Researcher: The target is a bacterial PAS domain-containing protein, possibly just one domain of it, and the binder is a 68-residue minibinder.

Target sequence: MDHVKKNPDHVDLLEDLTATGTWYLDLRTMTFTEMSEKNYEIYGISKEKPPSYEDFLFNYVFLDDQPYCEQKRLEILQGQGPEKFLLEFRIIKQDTGVVHQQRVLVQRVEDGENNLIGLRGATTDCGPVLKMRSM

Starting binder sequence: SLRRLLRNVAAGIRATERQIAINAERLKYAGGGEADDLRANLELLRYIRRRQVELYREVAAAIRRTGE

In silico complex, binder last:
Amino acid sequence: MDHVKKNPDHVDLLEDLTATGTWYLDLRTMTFTEMSEKNYEIYGISKEKPPSYEDFLFNYVFLDDQPYCEQKRLEILQGQGPEKFLLEFRIIKQDTGVVHQQRVLVQRVEDGENNLIGLRGATTDCGPVLKMRSM
Amino acid sequence: SLRRLLRNVAAGIRATERQIAINAERLKYAGGGEADDLRANLELLRYIRRRQVELYREVAAAIRRTGE
């Protein structure tokens, strides 16, 4: 049993089909220490180094949505409200500069002593925000 | 802190300037609907940069008022 490598690629296939990536934010370091391949593609960023929450908030999130994202993070950290938080905001893909709409589901992660240690989530890329087409 | 916020806003401006450059370069070789989409996206990026510069100035002024 210990030599058998599992090869569970079903998650990757679902992520491709749904344009959805997964991630984990370590709250001690404020760094996305885990990100699925799809999530790097969604943000258009290099896999060389995990981004920080500050990279995400100030560089990836559309400026007008930054206060909303930060307010939601604070609400989540304060411990009340639903088990899963649904967020909607825009990002700027770093490789193309195209603004995209996101839907994000976030859940708290606690250790065995009920200490909040992380946030995990799934992010769906809803596609480009196209505006200002004149007829 | 206000100084950390200022650094983060400055980094955001540099990121937006890079994205404007990417889209402007692509526009040189685009036609039809792709060109229209690139122009619309450039308007949005230029709006973002203007707002970032306004925010930078506000934070800088707050630093001067507090001596931070």

What is the site like?

Modeller: It spans helices, strands and loops of the target, mixing acidic E54 and D64, hydrophobic F58, F62, L63 and I92, and accessible backbone from T96 to V99. Two binder helices lie against it. All structures and effects on binding here are computed, not measured.

Researcher: How does the first candidate fare, with L45A in the binder's second helix?

Modeller: It ranks far below the start. Binder L45 rests against target I92, and with alanine there is no reliable predicted binding arrangement. A lone methyl group probably cannot fill the hydrophobic space that leucine occupies.

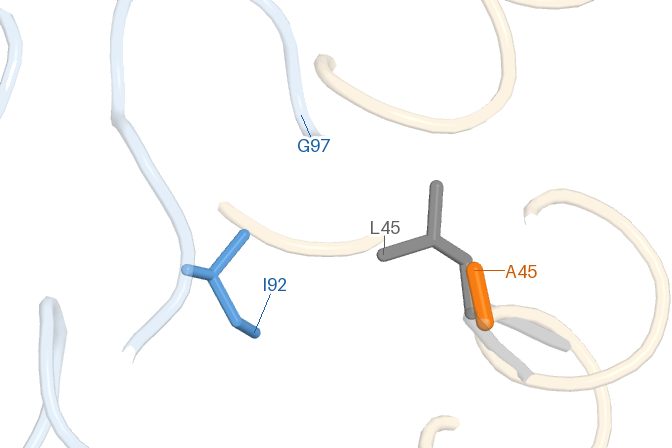
L45A is overlaid on the earlier pose near target I92 and G97, with the old side chain gray, the new one orange and target residues blue. Throughout, dashed lines are the polar contacts of just the one model drawn; the text counts only contacts that most of the models share.

Researcher: What about R26G, in the binder's first helix?

Modeller: That is predicted to be strongly deleterious. Binder R26 only grazes target T96, so its contacts hardly explain the drop, and the mutant's placement is uncertain. Glycine's flexibility may destabilize the helix.

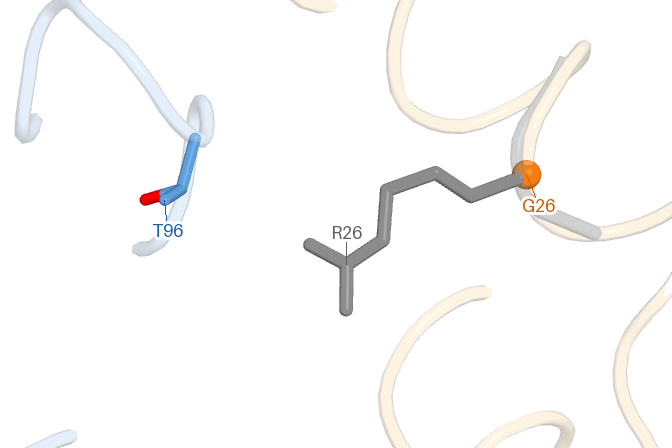
R26G is overlaid on the earlier pose beside target T96.

Researcher: And R51Y in the second helix?

Modeller: It scores far below the start. Binder R51 lies against target L63 and forms a salt bridge with target D64. The mutant cannot be placed confidently, perhaps because tyrosine offers packing surface but no positive charge.

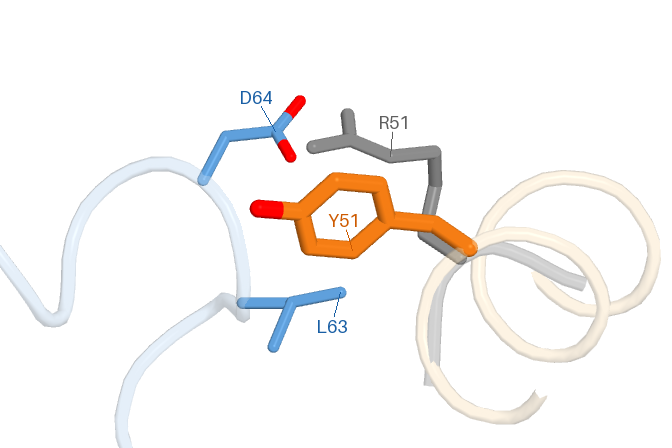
R51Y appears on the earlier pose with target L63 and D64.

Researcher: One turn back along that helix, what does Y47I do?

Modeller: The candidate ranks far worse. Binder Y47 both contacts and hydrogen-bonds to target D64, whereas isoleucine yields no dependable complex. A branched aliphatic side chain may be a poor substitute for a flat ring with a polar edge.

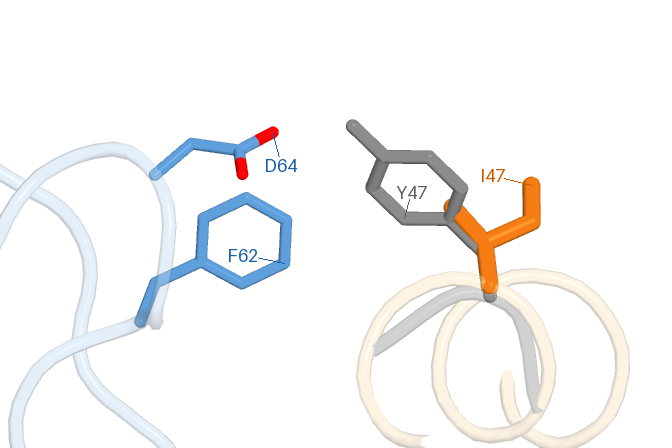
Y47I is superimposed on the earlier pose near target F62 and D64.

Researcher: How does N8T, in the first helix, compare?

Modeller: It ranks lower than the start. Binder N8 sits against target F58, and the threonine version has no clear docking position. Threonine branches close to the backbone, which may suit both the helix and this packing less well.

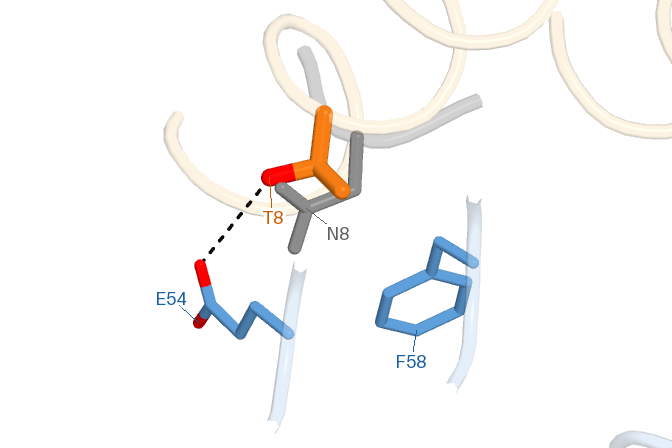
N8T is shown with target E54 and F58.

Researcher: What happens with G12M, a turn further along?

Modeller: It scores far lower. Binder G12 lightly brushes target F58 and N59, and with methionine the binding geometry is unresolved. The helix probably passes too close to the target here to accommodate a long side chain.

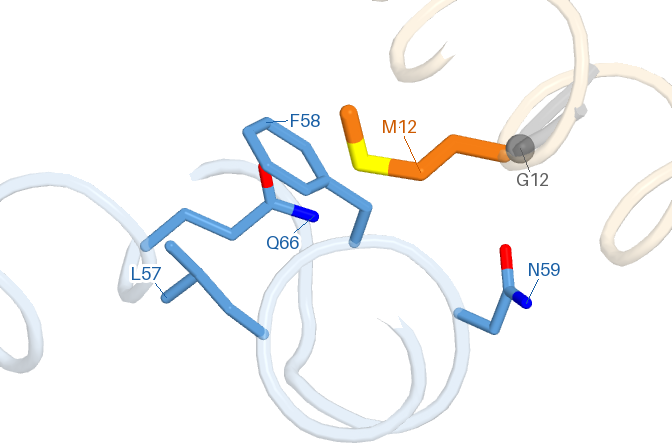
G12M is overlaid on the earlier pose among target L57, F58, N59 and Q66.

Researcher: And R4E, near the beginning of that helix?

Modeller: The mutation is predicted to be highly deleterious. Binder R4 makes a salt bridge with target E54. No trustworthy arrangement emerges for glutamate, which would presumably replace that attraction with repulsion between two acids.

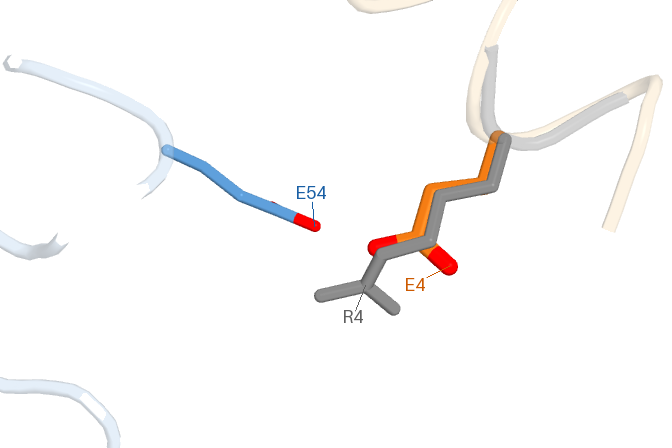
R4E appears on the earlier pose beside target E54.

Researcher: In the second helix, how does N41D fare?

Modeller: It ranks far worse than the start. Binder N41 hydrogen-bonds to the backbone of target G97 and V99, while the mutant's contacts are uncertain. Aspartate has a similar shape, but it lacks the amide's hydrogen-bond donor and adds a charge that is probably costly to bury.

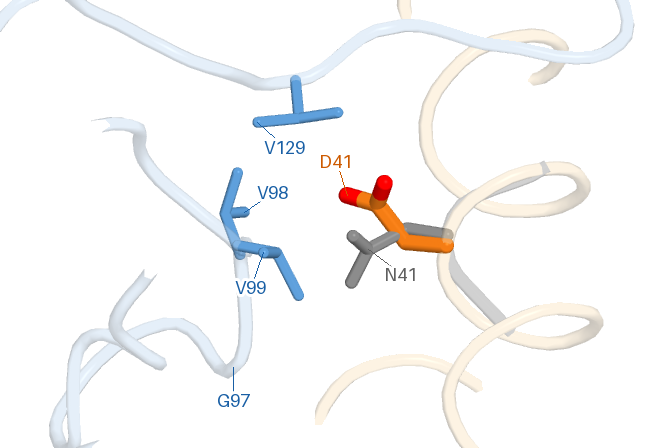
N41D is laid onto the earlier pose with target G97, V98, V99 and V129.

Researcher: What about I48K in the same helix?

Modeller: That scores below the start. Binder I48 nestles against target F62, and the lysine candidate finds no convincing fit. A long, charged side chain may be hard to accommodate beside that aromatic ring.

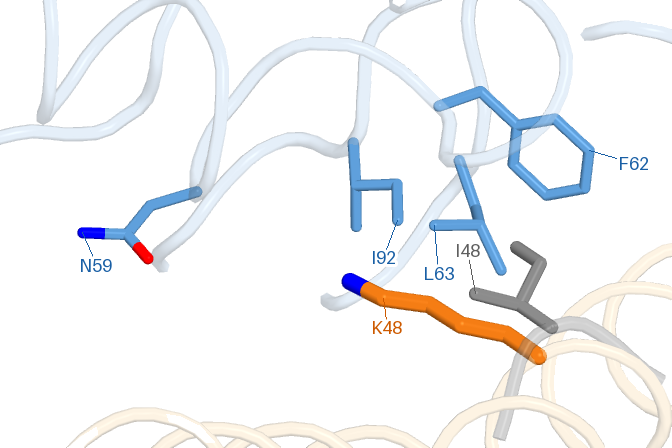
I48K is shown among target N59, F62, L63 and I92.

Researcher: And D37M, earlier in that helix?

Modeller: It ranks much lower. Binder D37 has only glancing contact with target L130 and R133, and the mutant cannot be positioned reliably. Losing a weak attraction to the target's arginine might contribute, but the contacts do not explain so large a drop.

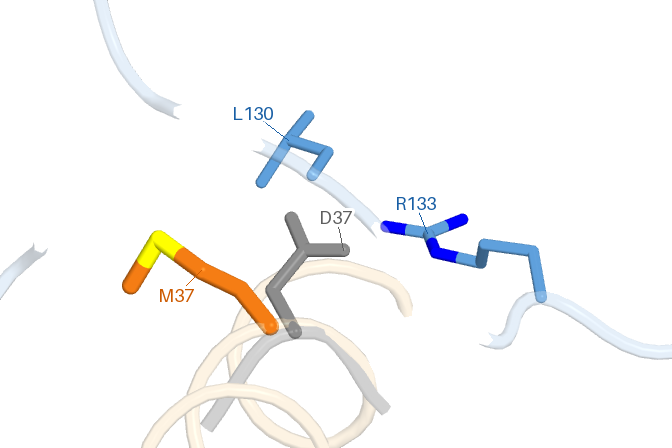
D37M is superimposed on the earlier pose near target L130 and R133.

Researcher: Returning to binder position 47, what does Y47D do?

Modeller: It is predicted to be strongly deleterious. The tyrosine's hydrogen bond and packing with target D64 give way to an uncertain complex. Aspartate could repel that acid, but uncharged isoleucine also fares badly, so the shared problem may be loss of the ring.

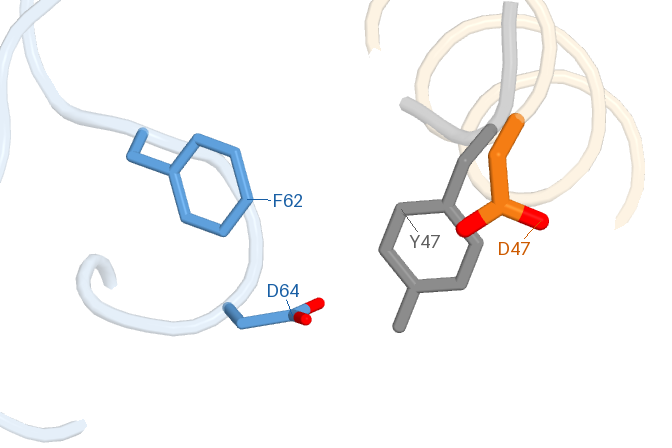
Y47D appears on the earlier pose with target F62 and D64.

Researcher: How does Q19R, in the first helix, rank?

Modeller: Far worse, so the start remains the best design so far. Binder Q19 lies against target G97, and arginine leaves the docking in doubt. Its extra length and charge may fit poorly so near the target's backbone.

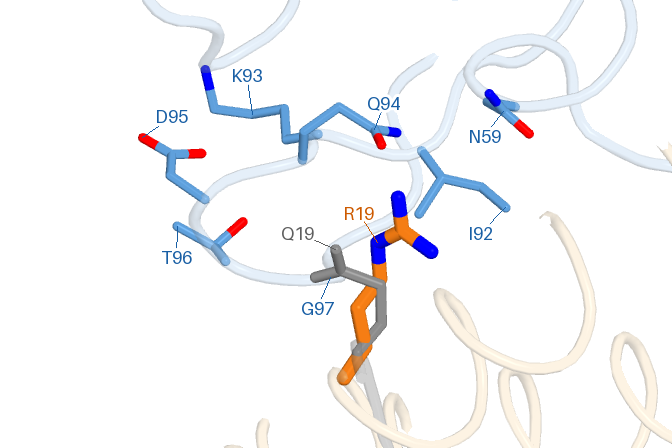
Q19R is shown with target N59 and the stretch from I92 to G97.

Researcher: And Q19S at the same position?

Modeller: It scores far above the start and becomes the best design so far. Serine keeps the contact with target G97, and new interactions appear elsewhere along the helix. Binder N8 hydrogen-bonds to target E54, while target N59 gains a hydrogen bond with the backbone of binder G12 and packing from binder A15. The smaller side chain probably lets the whole helix settle closer.

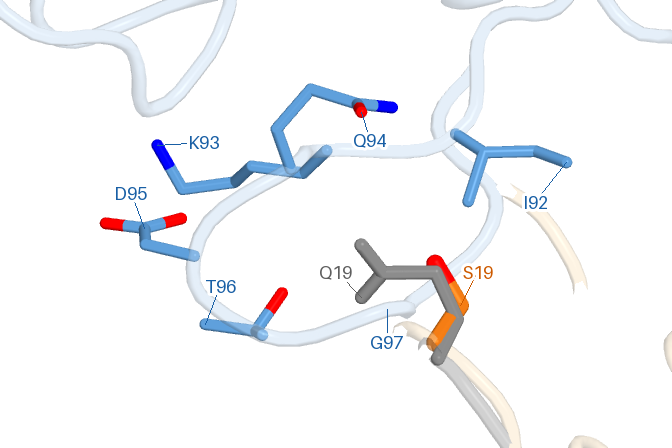
Q19S is shown beside the target stretch from I92 to G97.

Researcher: With Q19S carried forward, what does A11S add in the first helix?

Modeller: It is predicted to be beneficial, and it is kept. Binder A11 scarcely reaches target N59, whereas serine hydrogen-bonds to it. The hydroxyl seems to give the target's amide a partner while adding little bulk.

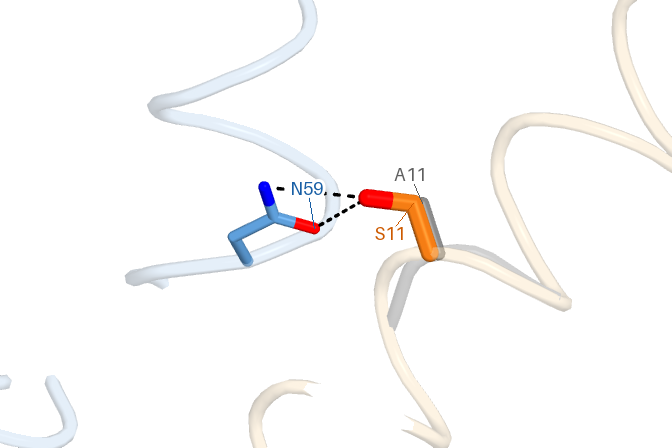
A11S is shown next to target N59.

Researcher: On top of Q19S+A11S, how does Y47H fare in the second helix?

Modeller: It ranks about level with the best design so far, so tyrosine stays. The hydrogen bond to target D64 disappears, histidine makes no persistent target contact, and binder N41 loses its bond to the backbone of target V99. The contacts do not explain why this is tolerated. A ring may matter more than the hydrogen bond, although the isoleucine and aspartate candidates lack both serine mutations, which limits the comparison.

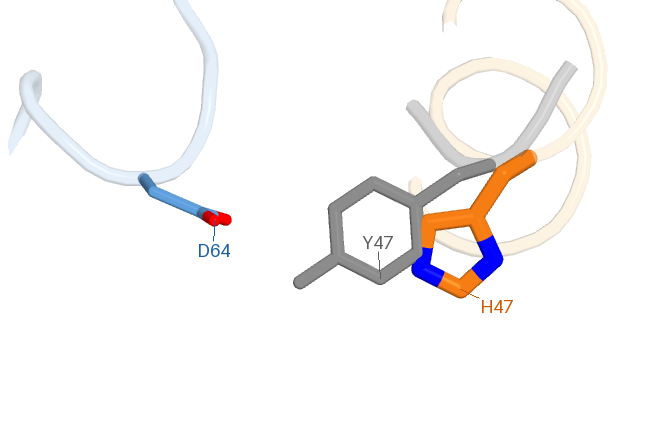
Y47H is shown beside target D64.

Researcher: What about I48N, next door?

Modeller: That ranks higher, giving a new best design so far. In the Q19S+A11S binder, I48 touches target F62 and L63. Asparagine still packs against the former and hydrogen-bonds to the backbone of the latter. Binder N41 also gains packing with target V98, and binder Y47 with target F62. Unlike lysine, a compact neutral amide appears to fit the space while satisfying a backbone polar group.

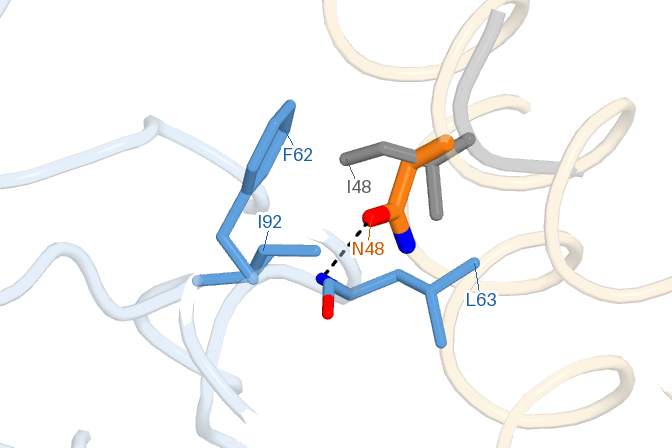
I48N is shown with target F62, L63 and I92.

Researcher: With I48N retained too, what does N8R do in the first helix?

Modeller: It is predicted to be neutral and is not kept. Binder N8 hydrogen-bonds to target E54 and rests against both that residue and target F58. Arginine preserves the packing, bonds to the backbone of target E54, and forms salt bridges with target E54 and D55. However, binder R4 loses its packing against target E54, so the arginines may compete, offsetting the gains.

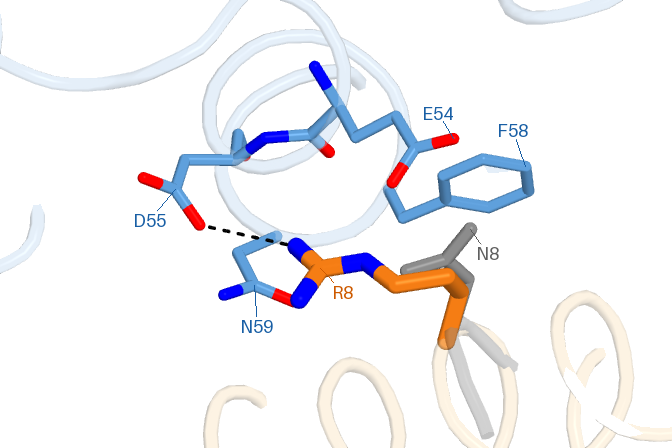
N8R is shown among target E54, D55, F58 and N59.

Researcher: And Y29H, late in the first helix?

Modeller: It scores about the same as the best design so far, which stays unchanged. Neither tyrosine nor histidine maintains contact with the target here, which probably explains the indifference.

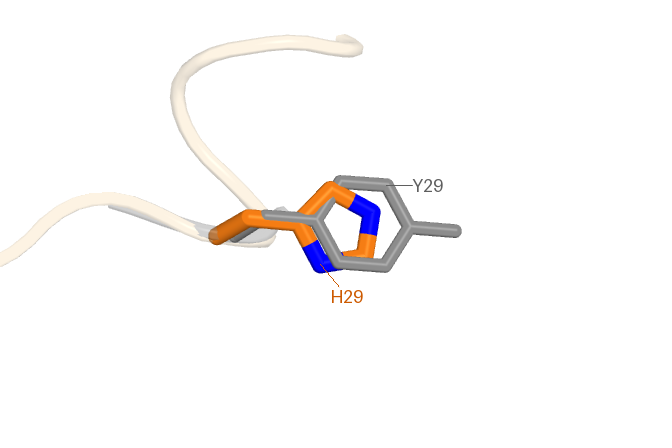
Y29H is shown with no target residue close enough to draw.

Researcher: Which design is best overall?

Modeller: The one carrying A11S+Q19S+I48N. It ranks far above the start, and its interface is predicted with confidence.

Final binder sequence: SLRRLLRNVASGIRATERSIAINAERLKYAGGGEADDLRANLELLRYNRRRQVELYREVAAAIRRTGE

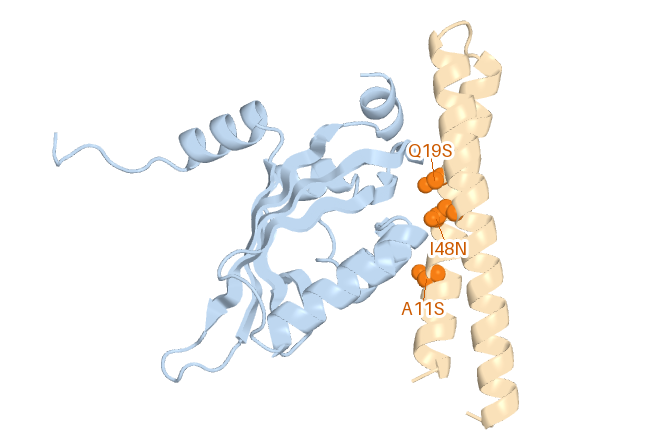
The whole final complex shows the target in pale blue, the binder in pale orange and the side chains of A11S+Q19S+I48N as orange spheres.

Researcher: What does this target want from a binder?

Modeller: On the binder's first helix, the predictions favor a positive R4 facing target E54, with binder L5 and either N8 or R8 against target F58. Small residues follow: binder S11, G12 and A15 beside target N59, and binder S19 beside target G97. Binder N23 adds hydrogen bonds to the backbone of target T96 and G97.

On the second helix, they favor neutral amides at binder positions 41 and 48 to bond with the target's backbone. Binder L44 and L45 supply hydrophobic packing, the first against target F62, V99 and L130, the second against target I92. Near target D64, the preference is for a polar ring at binder position 47 and arginine at 51.

The predictions argue against acids at binder positions 4, 41 and 47, long side chains at 12 and 19, threonine at 8, isoleucine at 47, lysine at 48, and trimming L45 to alanine. They also favor binder R26 over glycine and binder D37 over methionine, so a residue with little target contact is not automatically free to change.